Editing a minibinder against an N-acetyltransferase

The target is an N-acetyltransferase, or one domain of it: MRPRVQPRSLRLMTDRAFVPDDFTVPPHLVTPQFRLEPLGPQHNASDHAAWMSSIEHIRTTTPGFPYGNWPPAGGMTLEANLADLQRHAKDFARRRGFTYTVLDPDGGEVIGCVYIYPSRTGTHTNVHSWVRADRAHLDAPLYKAISTWLSTQWPIETINYHPR

The starting design is an 80-residue minibinder: VSDDRLDYDDEDYRLLSPEEQEEMEALLRIIQRLMREVRAMGDGEEARAALDILDDLEDRVKDELAFVANKGKNDRFRSQ

Computed backbone of the complex, before any changes:
């Protein structure tokens, strides 16, 4: 007897929690080189500027990118970027996936972003990150910091995060 | 090298069958109708909670339909 593939509509209705209900999602990660906080609509202008200045870098040099079509070679409007950030903020509040903006330690400027989402089948966690082109030296330190953070402070067992 | 990670990600990209796509489109219409009905009931705490649940489900159904339109390889990362 063969197991049958569950319909997508049924899977959506019976979807399970990404993280345990009693897990307190970390509000920050602070290091001497950068500070992470939840990505929200207030970051739109700085986030947009950061990746728009870095499209070729992210598309050709950053492991795991382009992811789908992002970042699009022609960029996108501030309004389109705001819609993406609003969706990430809703996902965060609903515990569907957790996106953090990466800021200078003094909090002035977006230098990158980290995305922590379950795979579509729920078998692992997909992690992606990028840094802007003029801060490329921070890519490997960020990868290491995030990997340690996830393995030590998150209830996540199987992580897919492209190495640096 | 990062190439090993691409195979793992491909397991996530199974496309909807035409039957599943029709199911998702029908589900989307039902969700949107329910949202209109709940809005018509007013803005009480229970209505707001119901709308939040329905909005979340609408977003997830739209993601599944956008995945089909993008052929699994064209998903925008920041729209997931």
């Amino acid at each position: 007897m063969r197991p049958r593939v569950q319909p997508r509509s049924l899977r959506l209705m019976t979807d399970r929690a990404f993280v345990p209900d009693d897990f307190t999602v970390p509000p920050h990660l602070v290091t001497p080189q950068f500070r992470l906080e939840p990505l929200g609509p207030q970051h739109n202008a700085s986030d947009h500027a950061a990746w728009m200045s870095s499209i070729e870098h992210i598309r050709t040099t950053t492991p795991g990118f382009p992811y789908g079509n992002w970042p699009p070679a022609g960029g996108m409007t501030l309004e389109a970027n705001l819609a993406d950030l609003q969706r990430h903020a809703k996902d965060f509040a609903r515990r569907r996936g957790f996106t953090y903006t990466v800021l200078d330690p003094d909090g002035g400027e977006v230098i990158g972003c980290v995305y922590i989402y379950p795979s579509r089948t729920g078998t692992h966690t997909n992690v992606h990150s990028w840094v802007r082109a003029d801060r490329a030296h921070l890519d490997a330190p960020l990868y290491k910091a995030i990997s340690t953070w996830l393995s030590t402070q998150w209830p996540i067992e199987t992580i897919n995060y492209h190495p640096r | 090298v990062s190439d090993d990670r691409l195979d793992y990600d491909d397991e996530d990209y199974r496309l909807l069958s035409p039957e599943e796509q029709e199911e998702m489109e029908a589900l989307l219409r039902i969700i949107q109708r329910l949202m209109r009905e709940v809005r018509a009931m007013g803005d009480g705490e229970e209505a707001r909670a119901a709308l939040d649940i329905l909005d979340d489900l609408e977003d997830r159904v739209k993601d599944e339909l956008a995945f089909v339109a993008n052929k699994g390889k064209n998903d925008r990362f920041r729209s997931q």

Every structure here, and every gain or loss in binding, is a computed estimate rather than a measurement.

Problem: Does the E64D+F77Y variant retain less predicted affinity for the target than the starting design?

Solution: Yes, it is predicted to retain far less. The binder's E64, in helix 2, forms salt bridges with target R8 and R120, while its loop residue F77 rests against target Y67, Y115 and H128. Aspartate may be too short to span the arginines, or tyrosine's hydroxyl may crowd the aromatic patch. The variant has no reliable pose to settle which.

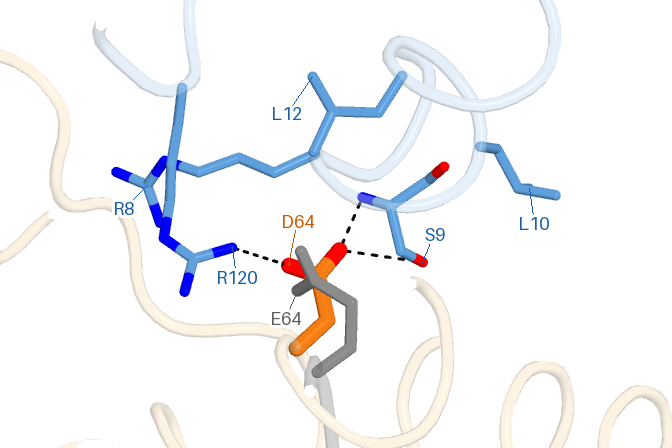
Binder edit E64D near target R8, L12 and R120, with the old side chain gray, the new one orange and target residues blue, as in all close-ups. In every panel, a dashed line is a polar contact in that particular model; the description keeps to bonds found in a majority of the models.

Problem: Does E64W+R78V make the modelled association less stable?

Solution: Yes, the modelled association is less stable. Tryptophan removes the charge that pairs binder position 64 with the target's arginines, and valine shortens a loop side chain that lies against target D84. Either could matter, but the variant's placement is uncertain.

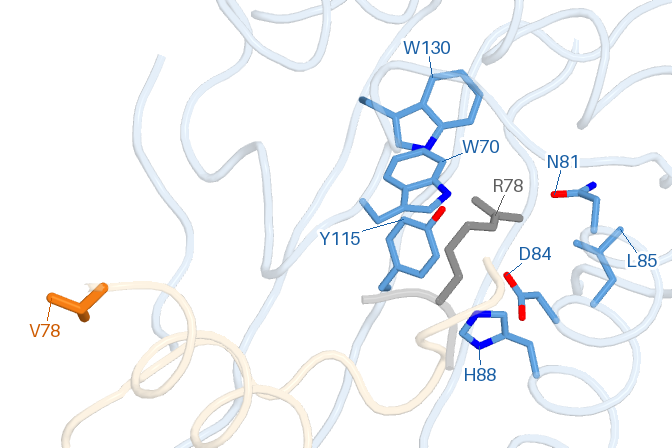
R78V, laid onto the earlier pose, near target W70, D84 and Y115.

Problem: Should I prioritize D56Y+F67Y when choosing which binders to make?

Solution: No, predicted binding falls sharply. In the binder's helix 2, D56 pairs with target R94 and R96, and F67 lies against target R120. Tyrosine cannot replace those salt bridges, a plausible cost, though the added hydroxyl at 67 may also contribute. No trustworthy pose emerges.

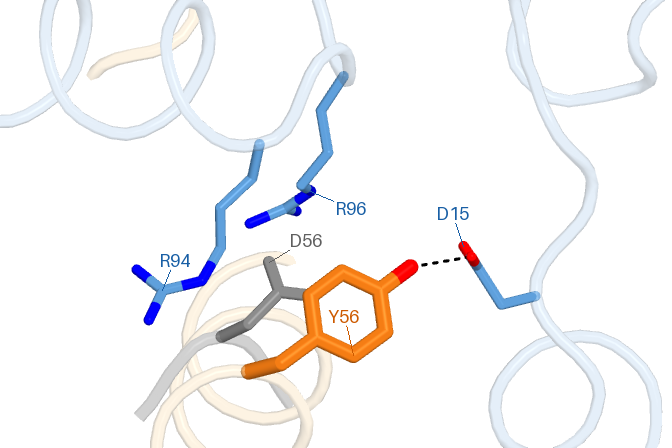
D56Y near target D15, R94 and R96.

Problem: Is R14L+D55Y predicted to bind less well than the best design so far?

Solution: Yes, much weaker binding is predicted. The binder's loop residue R14 makes a backbone hydrogen bond to target R8, despite their like charges, and D55 in helix 2 pairs with target K90 and R94. Leucine should ease the repulsion, so the loss of the acid is a likelier cause, but the model cannot place this variant with confidence.

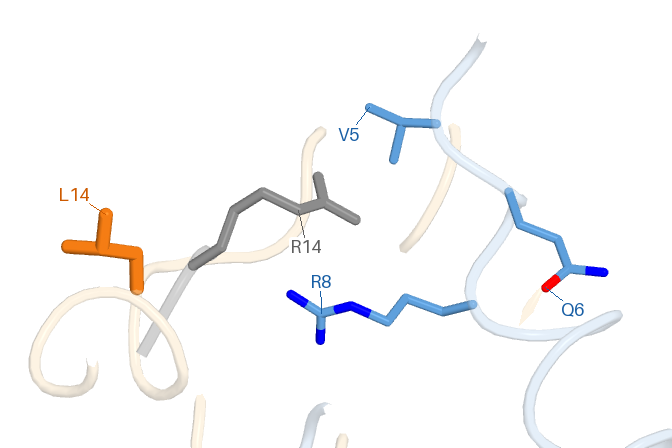
R14L, laid onto the earlier pose, near target V5, Q6 and R8.

Problem: What is the expected binding outcome of D12E+Q80F?

Solution: Much improved binding is expected, so both edits are carried forward. The binder's loop residue D12 only grazes target T121. Glutamate, one carbon longer, settles against target S119 and R120 and hydrogen-bonds to R120 and T121, suggesting that reach matters. At the binder's tail, Q80 has no lasting contact, whereas F80 rests on target H88. The pose also shifts, and neither edit can claim the gain alone.

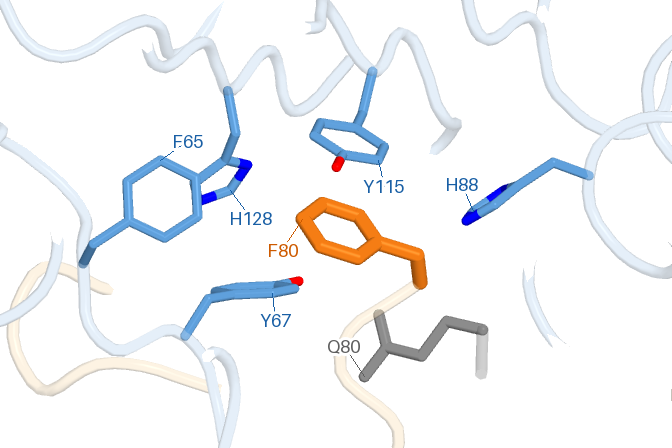
Q80F near target Y67, H88 and Y115.

Problem: Could you tell me whether E12L+E23D improves predicted affinity over the D12E+Q80F design?

Solution: No, predicted affinity drops steeply. Leucine at binder position 12 has no polar group on its side chain, and the hydrogen bonds to the target's loop vanish. In helix 1, E23 hydrogen-bonds to target S9, which the shorter aspartate no longer does. The binder moves, and its M24 leaves target R8 and S9.

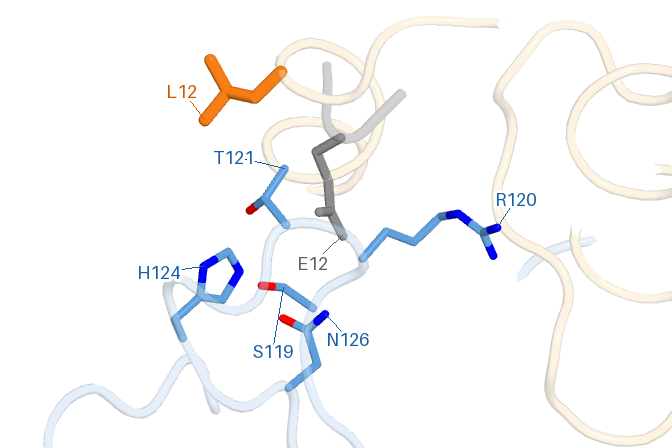
E12L near target S119, R120 and T121.

Problem: Does E23L+D59V retain less computed affinity than the best design so far?

Solution: Yes, far less in the prediction. Binder L23 loses the hydrogen bond to target S9. In helix 2, D59 forms salt bridges with target R87, K90 and R94, whereas valine merely touches R87. The pose shifts, and the lost charge pairing suggests that greasy side chains serve this basic surface poorly.

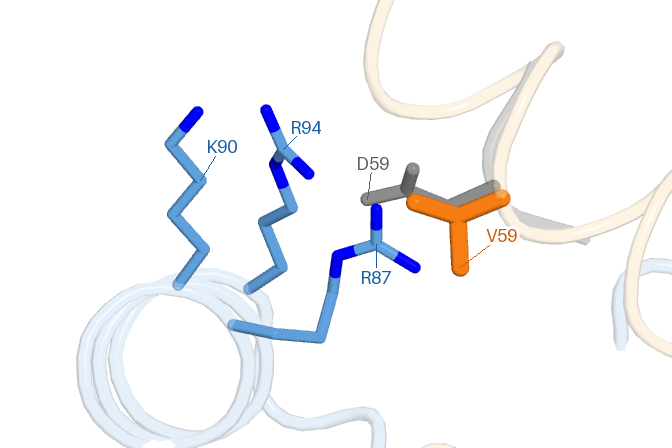
D59V near target R87, K90 and R94.

Problem: Does E11I+F80I make the modelled association less stable?

Solution: Yes, computed stability declines. The binder's loop residue E11 pairs with target R11 and touches T121, while isoleucine there contacts nothing steadily. In a shifted pose, binder I80 trades target H88 for F65, Y67, W70 and Y115. That looks like good hydrophobic packing, so the contacts do not readily explain the decline.

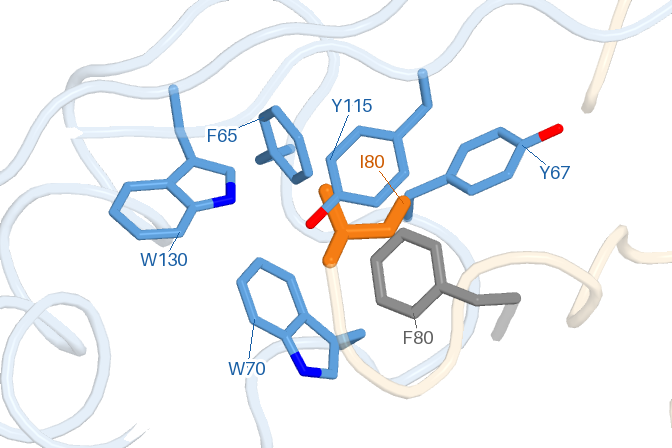
F80I, with the old binder laid onto the new pose, near target F65, Y67, W70 and Y115.

Problem: Does D4L+L16E deserve priority among the binders to make?

Solution: No, modelled binding falls a long way. Binder loop residue L16 lies against target R8, but glutamate loses that contact despite its complementary charge. Binder D4 has no steady partner, while L4 reaches target Y67, Y115 and H128 as the pose changes. Binder F77 uses that patch in the starting design, so the two ends of the chain may be competing for it.

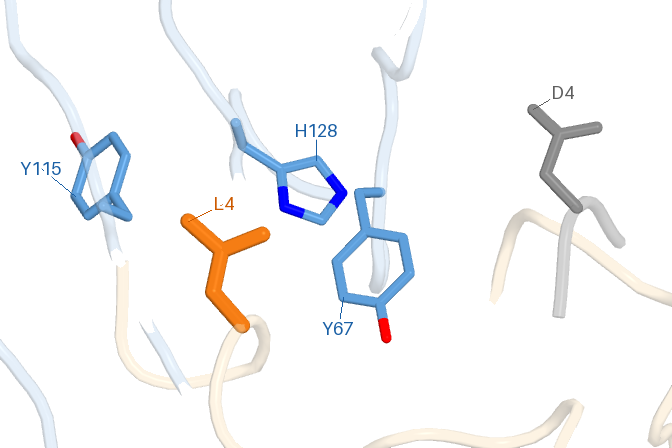
D4L, with the old binder laid onto the new pose, near target Y67, Y115 and H128.

Problem: Is weaker binding expected from E12R+E23R than from the best design so far?

Solution: Yes, far weaker binding is predicted. Binder position 12 loses its hold on the target's S119 to T121 loop, position 23 loses target S9, and binder M24 slips off target R8 and L12. Reversing both charges near the target's R8 and R120 plausibly brings repulsion.

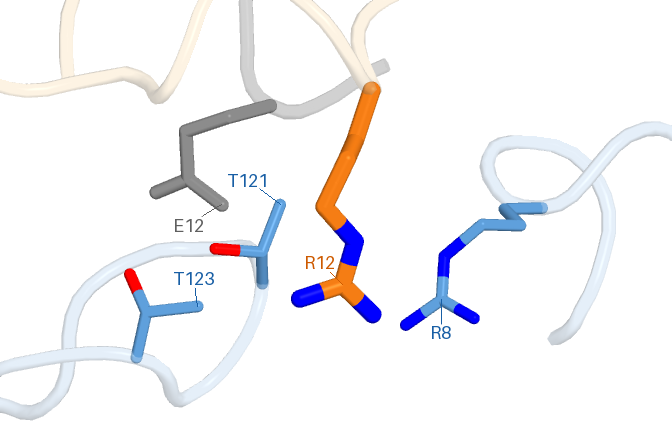
E12R, with the old binder laid onto the new pose, near target R8, T121 and T123.

Problem: What binding outcome is expected of S2M+E64D?

Solution: Greatly diminished binding is expected. Binder S2, near the start of the chain, has no stable contact to lose, whereas E64 bridges target R8 and R120. Both designs containing E64D fare badly and lack a reliable pose, which suggests that position 64 needs length as well as charge, though the edit is never tested alone.

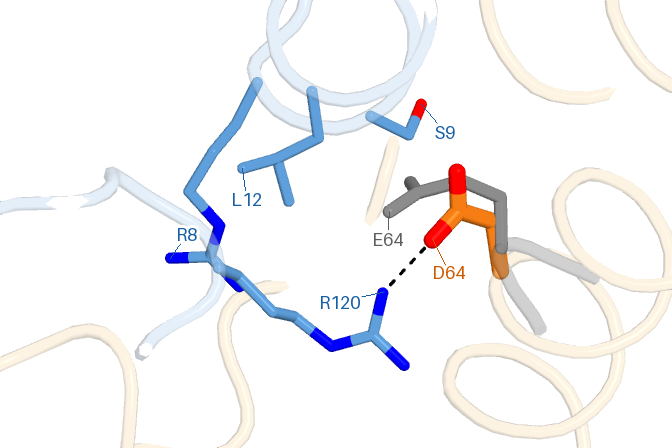
E64D near target R8, L12 and R120.

Problem: Would you tell me whether D52W+D56W improves predicted affinity?

Solution: No, computed affinity drops heavily. In the binder's helix 2, D52 pairs with target R94, and D56 touches R94 and pairs with R96. Tryptophan can stack on arginine, but here bulky neutral rings appear to be poor substitutes for salt bridges. The variant yields no dependable pose.

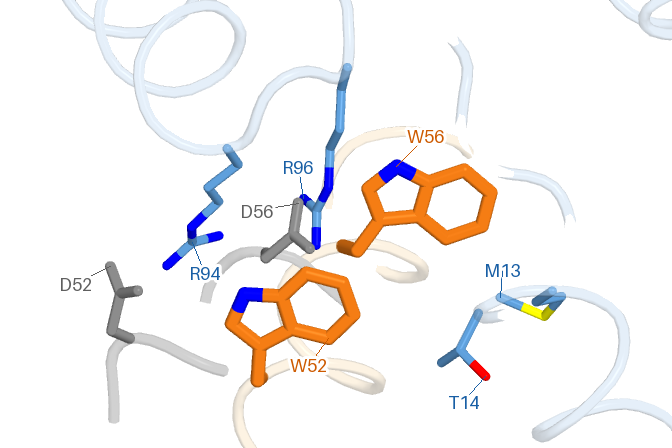
D52W+D56W near target M13, R94 and R96.

Problem: Does E11P+Y13N retain less modelled affinity than the best design so far?

Solution: No, it is predicted to hold more, and both edits are carried forward. Binder P11 gives up the salt bridge to target R11, and N13 gives up tyrosine's faint contact with target R120. Between them, however, binder E12 gains packing on target T121 and H124 as the pose shifts. Proline's rigidity or the smaller residue at 13 may help the loop present that glutamate.

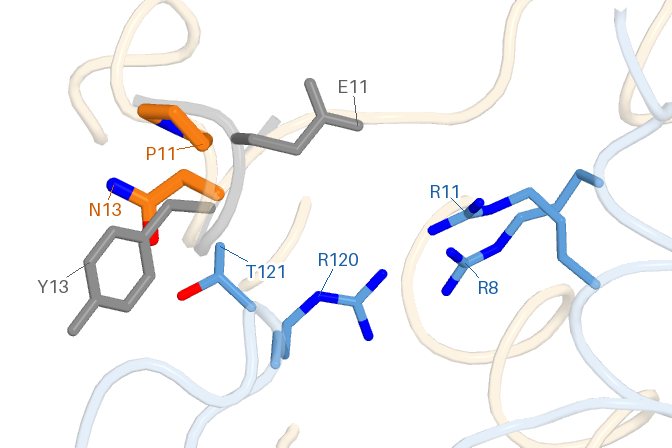
E11P+Y13N near target R11, R120 and T121.

Problem: Does adding E12K+R78L to this design make the predicted association less stable?

Solution: Yes, it becomes much less stable in the model. Binder K12 keeps a backbone hydrogen bond to target R120 but loses glutamate's other hydrogen bonds. Binder R78 now pairs with target D47, hydrogen-bonds to N81 and Y115, and lies against W70 and D84, whereas leucine touches only target Y67. The pose moves, and each edit removes a polar network that may anchor the binder.

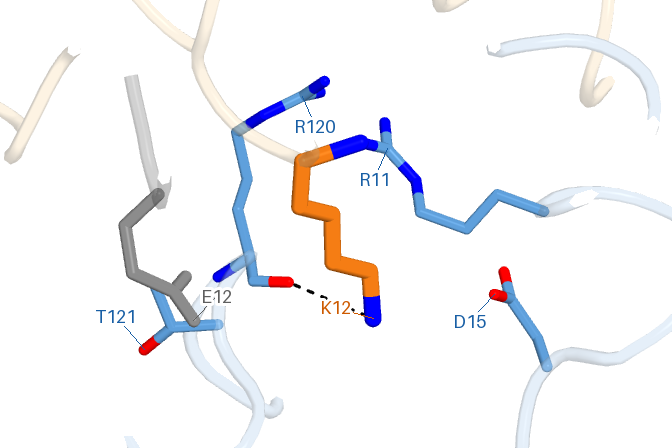
E12K, with the old binder laid onto the new pose, near target R11, R120 and T121.

Problem: Should I prioritize L27I+F77K?

Solution: No, predicted binding falls. In the binder's helix 1, isoleucine at 27 touches target S9 just as leucine does. Binder F77 nestles among target Y67, Y115, Y117 and H128, but lysine keeps only Y67. Losing the ring is the likelier cause, even though binder F80 picks up target F65 and Y67.

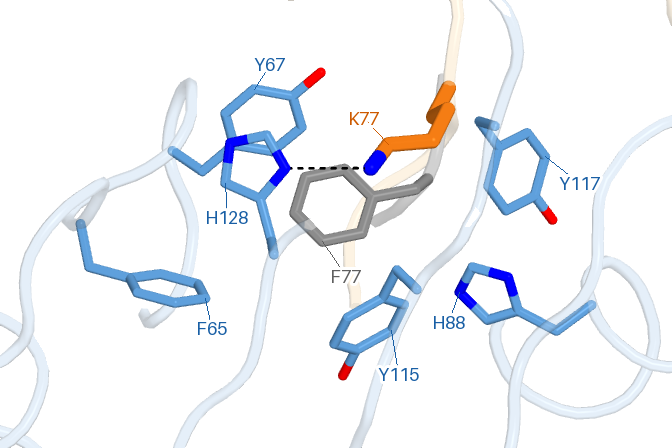
F77K near target Y67, Y115, Y117 and H128.

The best design overall carries E11P+D12E+Y13N+Q80F. It has a confidently modelled interface and is predicted to bind far better than the start: VSDDRLDYDDPENRLLSPEEQEEMEALLRIIQRLMREVRAMGDGEEARAALDILDDLEDRVKDELAFVANKGKNDRFRSF

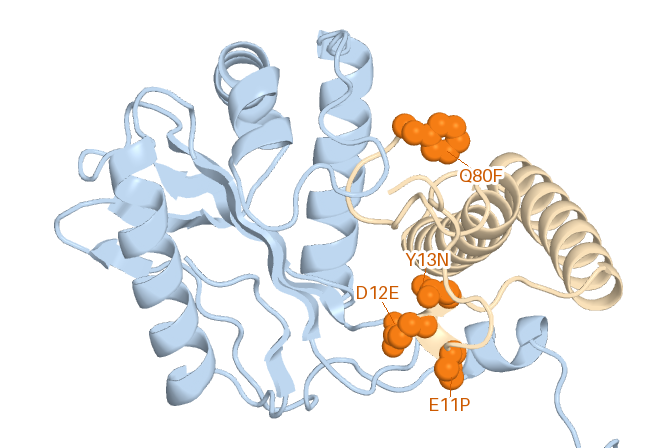
The final complex, with the target pale blue, the binder pale orange and the side chains that differ from the start as orange spheres.

Because the edits come in pairs, what this target wants at any single position is an inference. The predictions favor an acidic face on binder helix 2, with D52, D55, D56, D59 and D63 meeting target R87, K90, R94 and R96, and a full-length glutamate at 64 reaching target R8 and R120. They favor glutamate at binder position 12 for the target's S119 to H124 loop, flanked by P11 and N13. Binder L16, M24 and L27 supply nonpolar packing around target R8, S9 and L12, and designs that replace nearby E23 all fare worse.

In the binder's tail, the predictions favor phenylalanine at 77 for the target's aromatic patch and arginine at 78 to reach target D47. F80 arrives with a large predicted gain but has no steady contact in the final model, so its role is uncertain. The changes to avoid are neutralizing the helix 2 acids, shortening E64, putting a greasy or positive side chain at 12, and giving up the ring at 77 or the charge at 78.